# A minibinder for a Lachnospiraceae MerR family transcriptional regulator

The binder covered a surface of the Lachnospiraceae MerR family transcriptional regulator made of helices and a short loop, where an arginine and a lysine lay among aromatic and aliphatic side chains.

Target sequence: MEQQTYTIREMSERFGLPASTLRYYEEIGLLTDVIHTESKKRIYTQQHIDCMTAILCFKRTGLPIAGIQEFFRLENDIPGNIDQMVAILKEHEQNTREKIERMESDLEHIQQKVRYYSAVRDAIKNGDEMPSWDSCGCEEKAQ

Starting binder, 85 residues: SEEALVKGIKAILVPLAAIAGNQEADELLAQIYSELENGRDFDRMRRLMDQVLDILESTGRMTPEQVEATREAFFSLADALEGEQ

A model of the two together, with the target as the first chain:
């Protein structure tokens, strides 16, 4: 049964990464079993797409390359390593949740600034009294 | 040869990626690799390596002796490769 294949350009476009990053991930062992044709072109499969998806998920949520390499190494003996792998993922899930909460708090602060400066803009345009931070329904700020 | 010098530089980068444990260093190492393959701005490559080594020393991943040895090896290979350009 033939498997769908992809070029390095198609992978680069799919993931929004330079081709050099894909070659680097192969060099450092994050992407394995990449087929090289006689013309030196790389051929990728769905397995590599799944791998890249996992790499980018881990990277975007804060895991350094060394941590990603270790997790993939543990996958070589899932029965022997499964408890450790679950523990790693649970710790990373909690860390990721904490980052989301921090970002949500930052977004709320940005939204307060949008309200305040929009009111300032409107007051200037209309010749009205300048609004205060409190009058715009903004929460008390730390400065 | 050029091929041997490039292989030597890559042989320095790969172990550093494995021990860095730091996303800032990870990005800098990826940039060095990209310069090696595409731009070959050797001054930039040297500055990036110094930044990586500063991070690895300050975070306890490398001793000062390891940093010095790695820097000397990388700069020697970079100088040799630059001279072949």
């Amino acid at each position: 049964m033939e498997q769908q294949t992809y070029t390095i350009r198609e992978m680069s476009e799919r993931f929004g990464l330079p081709a050099s990053t894909l070659r680097y991930y192969e060099e450092i062992g994050l992407l394995t079993d990449v087929i090289h044709t006689e013309s030196k072109k790389r051929i990728y499969t769905q397995q590599h797409i799944d791998c890249m998806t996992a790499i980018l998920c881990f990277k975007r949520t804060g895991l350094p390359i060394a941590g990603i390499q270790e997790f993939f190494r543990l996958e070589n003996d899932i029965p022997g390593n499964i408890d450790q792998m679950v523990a790693i993922l649970k710790e990373h899930e909690q860390n990721t949740r904490e980052k989301i909460e921090r970002m949500e708090s930052d977004l709320e602060h940005i939204q307060q600034k949008v309200r305040y400066y929009s009111a300032v803009r409107d007051a200037i345009k209309n010749g009205d009294e300048m609004p205060s931070w409190d009058s715009c329904g903004c929460e008390e700020k730390a400065q | 040869s050029e091929e041997a010098l490039v292989k030597g530089i890559k042989a320095i980068l790969v172990p550093l990626a494995a021990i860095a444990g730091n996303q800032e260093a990870d990005e800098l190492l990826a940039q060095i690799y990209s310069e090696l393959e595409n731009g070959r701005d050797f001054d930039r490559m040297r500055r990036l390596m110094d930044q990586v080594l500063d991070i690895l020393e300050s975070t306890g991943r490398m001793t000062p002796e390891q940093v010095e040895a790695t820097r000397e090896a990388f700069f020697s290979l970079a100088d040799a490769l630059e001279g072949e350009q």

All structures and outcomes described here were predicted by a model, and none was measured.

The binder's second helix made most of the starting contacts. Its Gln23 and Asp26 hydrogen bonded to the target's backbone, Glu27 and Glu37 formed salt bridges, Ala30 and Tyr33 lay against target Tyr24, and Ser34 hydrogen bonded to target Ser20. Every substitution below was made in the binder.

## p.Gln23Asp

For the p.Gln23Asp mutant, predicted binding strength shrank sharply. Binder Gln23 had hydrogen bonded to the backbone of target Lys59 and Leu63 while resting on the Gly62–Pro64 loop. The mutant could not be placed reliably, perhaps because a negative charge is unwelcome near backbone carbonyls.

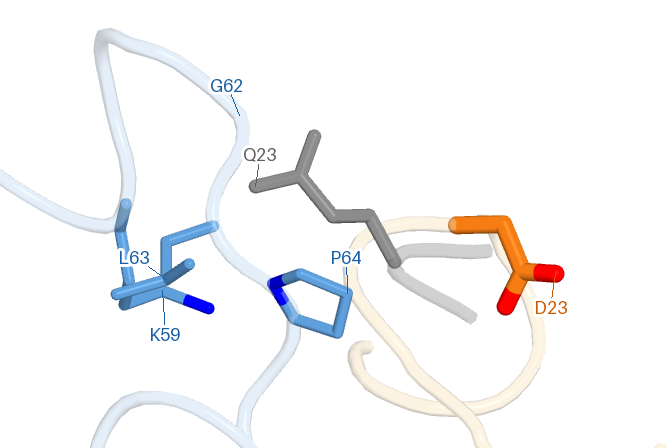
Substitution p.Gln23Asp, with the old side chain gray, the new one orange, and target Lys59, Gly62, Leu63 and Pro64 blue. The close-ups each come from a single predicted structure, whose polar contacts are dashed; the text counts only contacts that most of the models share.

## p.Ser58Lys

With p.Ser58Lys, binding was expected to increase, and this mutant became the running best. Neither side chain at this third-helix position kept a steady contact with the target, so the contacts did not explain the gain.

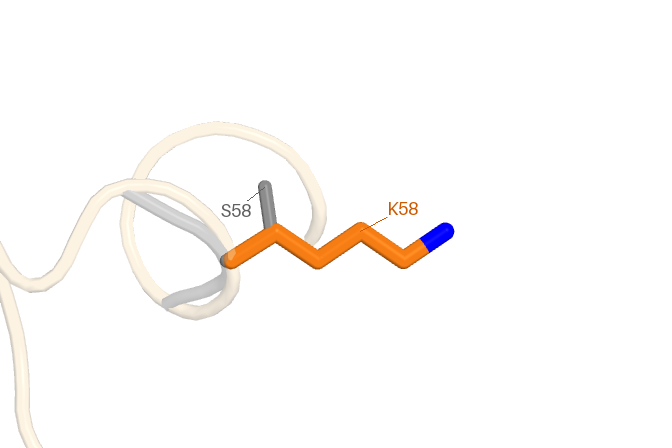
Substitution p.Ser58Lys, with no target residue near enough to draw.

## p.Ala17Gln and p.Leu29His

The form carrying p.Ala17Gln and p.Leu29His was predicted to grip far less tightly. Binder Ala17 had grazed a patch including target Tyr24, Ile28 and Ile65, and binder Leu29 had brushed that tyrosine. No dependable complex emerged. Polar groups may have suited this largely hydrophobic patch poorly, though neither substitution was tested alone.

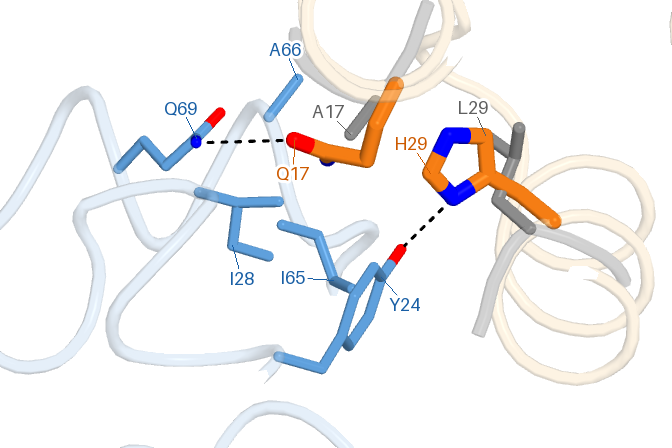
Substitutions p.Ala17Gln and p.Leu29His with target Tyr24, Ile28, Ile65, Ala66 and Gln69.

## p.Asp26Ile and p.Tyr33Trp

Together, p.Asp26Ile and p.Tyr33Trp seemed to hurt modelled binding badly. Binder Asp26 had hydrogen bonded to the backbone of target Ile65, and binder Tyr33 had lain across target Arg23, Tyr24 and Glu27. Isoleucine's side chain cannot make that bond, and tryptophan needs more room. Either could explain why the binder's placement became uncertain.

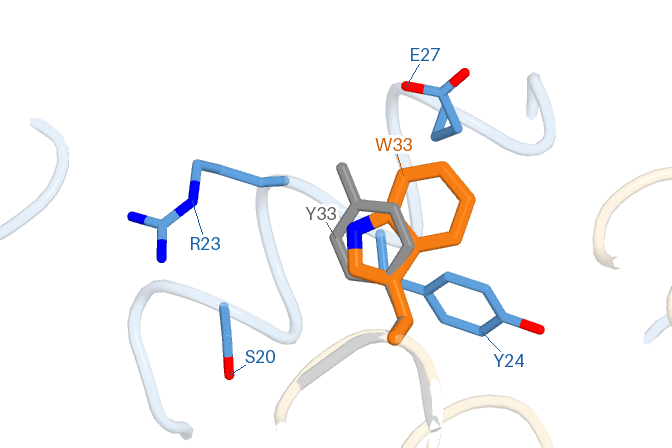
Substitution p.Tyr33Trp, laid onto the earlier design's pose, with target Ser20, Arg23, Tyr24 and Glu27.

## p.Leu29Tyr

For p.Leu29Tyr, computed binding strength fell steeply. Binder Leu29 had only skimmed target Tyr24, yet the mutant had no convincing bound arrangement. So light a contact explained little, though a polar ring may have disturbed packing within the binder.

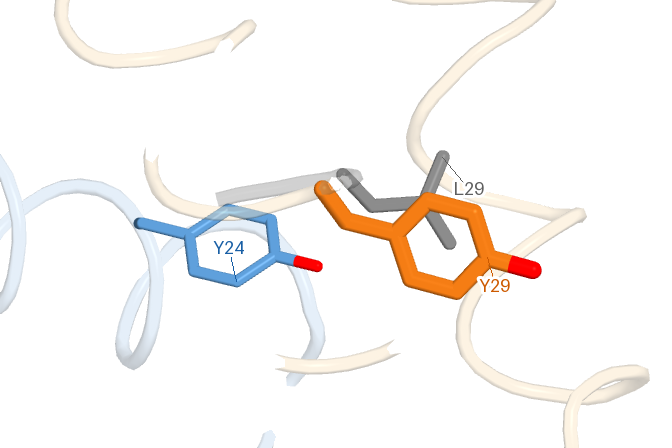
Substitution p.Leu29Tyr beside target Tyr24.

## p.Tyr33His and p.Asn38His

Once p.Tyr33His and p.Asn38His were introduced, binding was expected to drop far below the running best. Binder Asn38 had only brushed target Ser20 and Arg23, so losing the broader packing of binder Tyr33 seemed the likelier cause. The substitutions were not separated, however, and the modelled complex was unreliable.

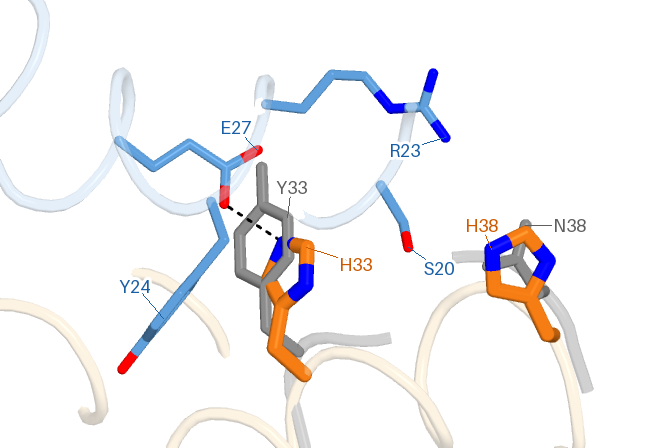
Substitutions p.Tyr33His and p.Asn38His with target Ser20, Arg23, Tyr24 and Glu27.

## p.Gly21Leu and p.Asn22Trp

The binder with p.Gly21Leu and p.Asn22Trp was predicted to hold the target much more loosely. Both original loop residues had lightly touched target Pro64, and the glycine also reached target Ala66. The mutant found no trustworthy position, possibly because the added bulk crowded the target or the loop needed glycine's flexibility.

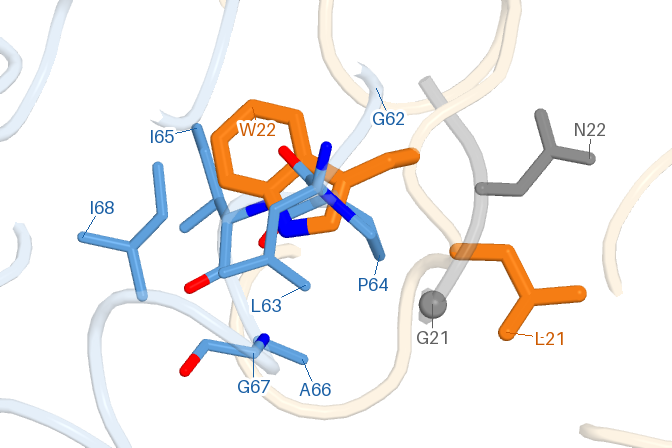
Substitutions p.Gly21Leu and p.Asn22Trp, laid onto the earlier design's pose, with target Gly62 through Ile68.

## p.Lys10Arg and p.Tyr33Ala

The pair p.Lys10Arg and p.Tyr33Ala appeared to do great harm to predicted binding. Binder Lys10 and Tyr33 had both leaned on target Glu27, and the mutant's contacts could not be established. Arginine kept the charge whereas alanine removed a whole ring, which pointed to binder position 33 without proving it.

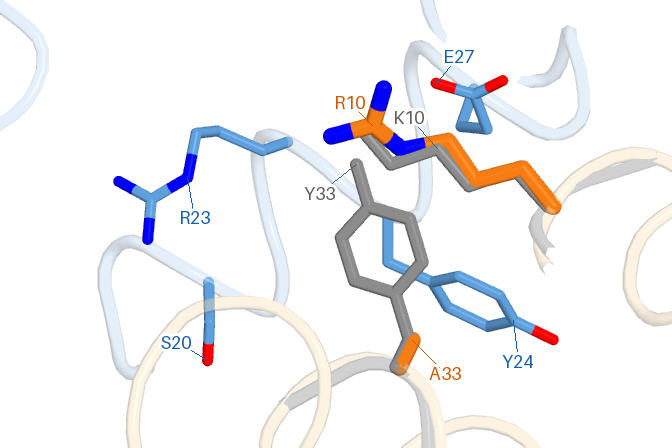
Substitutions p.Lys10Arg and p.Tyr33Ala, laid onto the earlier design's pose, with target Ser20, Arg23, Tyr24 and Glu27.

## p.Ala30Arg and p.Glu37Arg

For p.Ala30Arg with p.Glu37Arg, modelled binding strength shrank greatly. Binder Ala30 had sat against target Tyr24, and binder Glu37 had formed a salt bridge with target Arg23. No credible complex remained, plausibly because the new positive charges faced target Lys59 and Arg23.

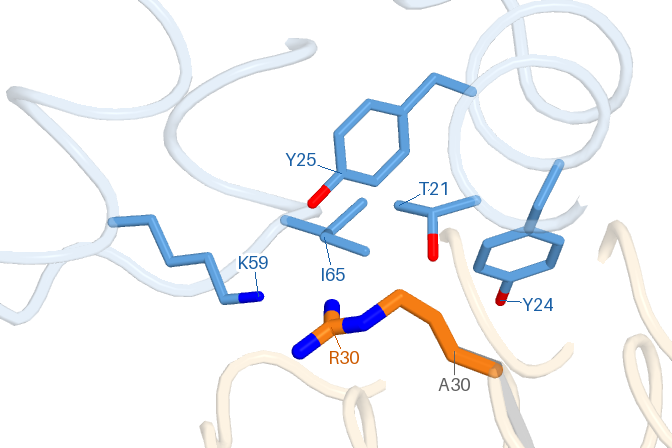
Substitution p.Ala30Arg, laid onto the earlier design's pose, with target Thr21, Tyr24, Tyr25, Lys59 and Ile65.

## p.Gln23Thr

With p.Gln23Thr, binding was expected to stay about level with the running best, and the substitution was not kept. Threonine lost glutamine's hydrogen bonds but still rested on target Gly62 and Pro64, while binder Val14 gained contact with target Ile28. Those bonds thus looked dispensable, suggesting that aspartate's charge had been the earlier problem.

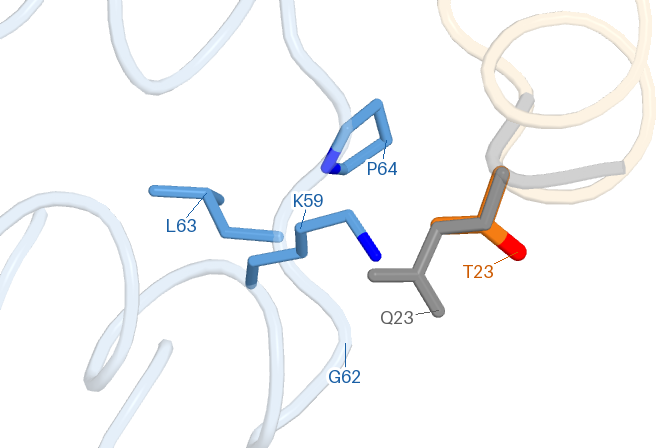
Substitution p.Gln23Thr with target Lys59, Gly62, Leu63 and Pro64.

## p.Gly21Ser and p.Glu27Thr

The form with p.Gly21Ser and p.Glu27Thr was computed to grip much less tightly. Serine grazed target Pro64 and Ala66 as glycine had, but threonine gave up the salt bridge to target Lys59. Binder Lys10 also left target Glu27, while binder Val14 reached target Ile28. The lost salt bridge was a likely cause, although the loop substitution could have contributed.

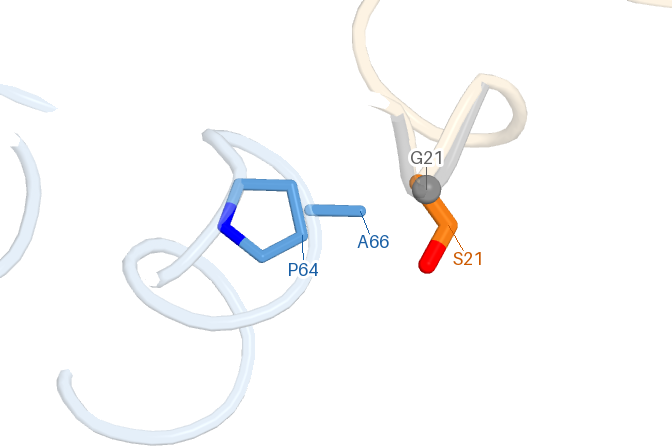
Substitution p.Gly21Ser with target Pro64 and Ala66.

## p.Ala30Glu and p.Asn38Asp

Combining p.Ala30Glu and p.Asn38Asp seemed to help predicted binding, and both joined p.Ser58Lys in the running best. Binder Glu30 kept alanine's contact with target Tyr24, added packing and a hydrogen bond to target Thr21, and formed a salt bridge with target Lys59. Binder Asp38 turned a glancing contact with target Arg23 into a salt bridge, and binder Val14 met target Ile28. Matching the target's positive charges probably helped, but each substitution's share was unknown.

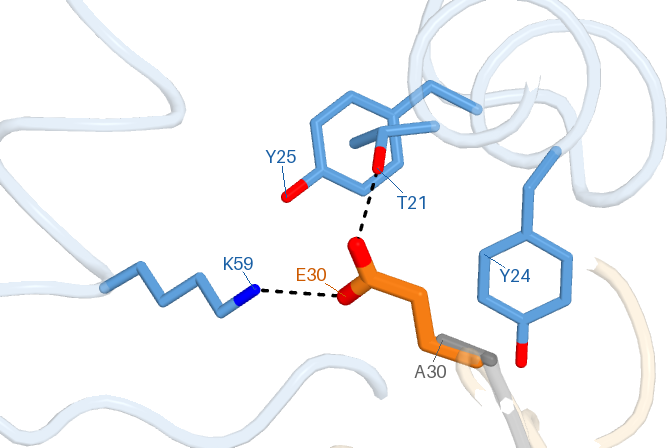
Substitution p.Ala30Glu with target Thr21, Tyr24, Tyr25 and Lys59.

## p.Asp26Ile and p.Tyr33Ile

For p.Asp26Ile with p.Tyr33Ile, predicted binding strength plunged. The mutant had no reliable placement. Isoleucine presumably could replace neither the aspartate's hydrogen bond to target Ile65 nor the tyrosine's flat face against target Arg23, Tyr24 and Glu27.

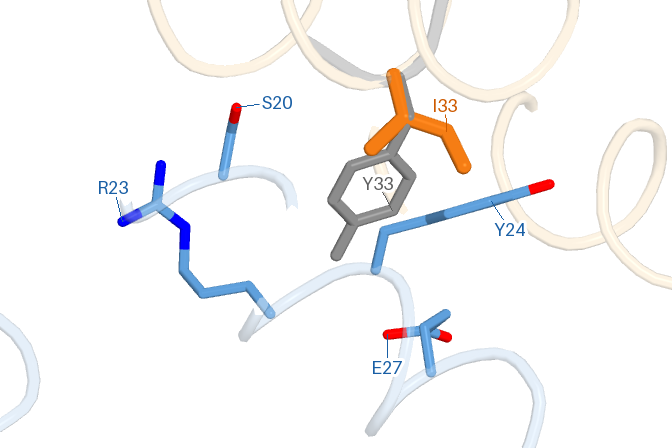
Substitution p.Tyr33Ile, laid onto the earlier design's pose, with target Ser20, Arg23, Tyr24 and Glu27.

## p.Asp26Phe and p.Asp38Gln

After p.Asp26Phe and p.Asp38Gln, binding was expected to decrease greatly relative to the running best. The substitutions removed the carboxylates that had engaged the backbone of target Ile65 and the charge of target Arg23. Either loss might explain why the complex could no longer be modelled with confidence.

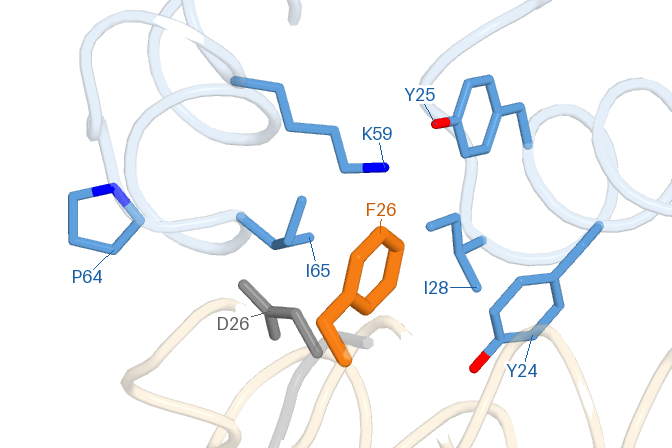
Substitution p.Asp26Phe with target Tyr24, Tyr25, Ile28, Lys59, Pro64 and Ile65.

## p.Pro15Arg and p.Ser34Gly

The form carrying p.Pro15Arg and p.Ser34Gly was predicted to grip more tightly and became the running best. Binder position 15 had no lasting target contact before or after. Glycine lost serine's hydrogen bond to target Ser20, while binder Tyr33 gained one to target Glu27 and binder Val14 left target Ile28. These exchanges did not clearly explain the gain. Removing proline may have steadied the first helix, or glycine may have let the neighbouring tyrosine settle.

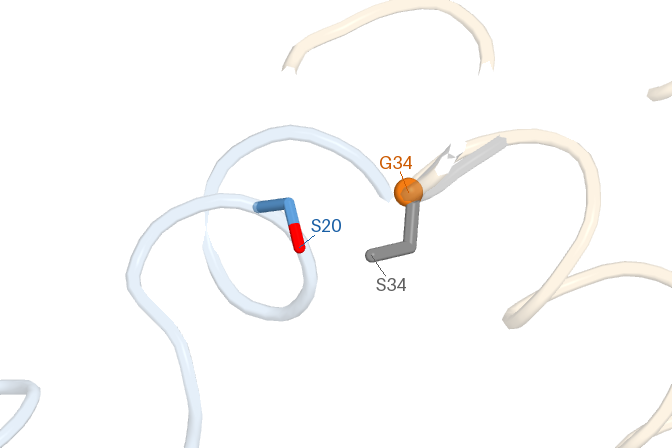
Substitution p.Ser34Gly beside target Ser20.

## p.Asp26Leu and p.Glu30Ala

Together, p.Asp26Leu and p.Glu30Ala seemed to hurt computed binding severely. Leucine nestled against target Tyr24, Tyr25, Lys59 and Ile65 but lacked the backbone hydrogen bond. Alanine lost the hydrogen bond to target Thr21 and the salt bridge to target Lys59. Elsewhere, binder Leu13 and Ala17 gained contacts while Lys10 and Gln23 lost some. The extra hydrophobic packing apparently could not make up for the lost polar interactions.

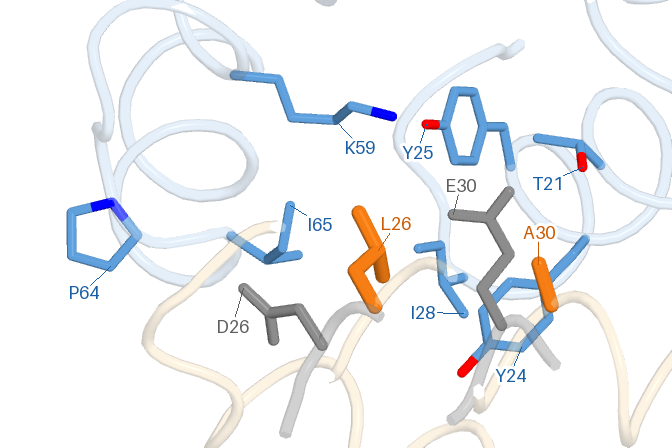
Substitutions p.Asp26Leu and p.Glu30Ala with target Thr21, Tyr24, Tyr25, Ile28, Lys59, Pro64 and Ile65.

## p.Asp26Pro

For p.Asp26Pro, predicted binding strength shrank drastically. No dependable complex was found. Proline's side chain cannot hydrogen bond to target Ile65 as aspartate had, and it may also have distorted the binder's second helix.

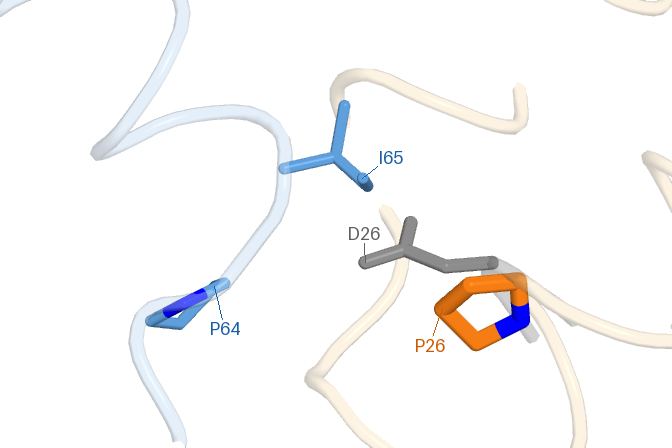
Substitution p.Asp26Pro with target Pro64 and Ile65.

## The overall best design

The best design carried p.Pro15Arg, p.Ala30Glu, p.Ser34Gly, p.Asn38Asp and p.Ser58Lys. It was predicted to bind far better than the starting binder, through a confidently modelled interface.

Final sequence: SEEALVKGIKAILVRLAAIAGNQEADELLEQIYGELEDGRDFDRMRRLMDQVLDILEKTGRMTPEQVEATREAFFSLADALEGEQ

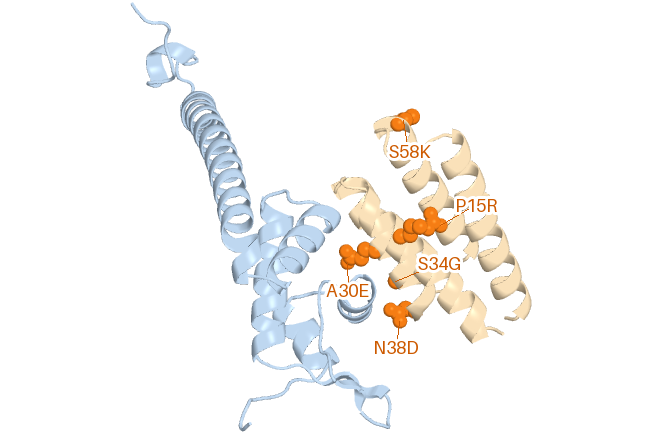
The whole final complex, with the target pale blue, the binder pale orange and the side chains that differ from the start as orange spheres.

## What the target wanted from a binder

The predictions favored an acidic second helix, with binder Glu27 and Glu30 paired with target Lys59, and binder Glu37 and Asp38 with target Arg23. They also favored binder Asp26 at the backbone of target Ile65, and binder Tyr33 across target Arg23, Tyr24 and Glu27. Every mutant replacing either residue fared far worse, although the tyrosine was never changed alone. Binder position 23 accepted neutral, polar glutamine or threonine, while binder Lys10 and Val14 added packing against target Glu27.

The predictions disfavored aspartate at binder position 23, tyrosine at 29 and proline at 26. With less certainty, because the substitutions came in pairs, they also argued against hydrophobic residues at 26, arginines at 30 and 37, and added bulk at 17, 21 and 22.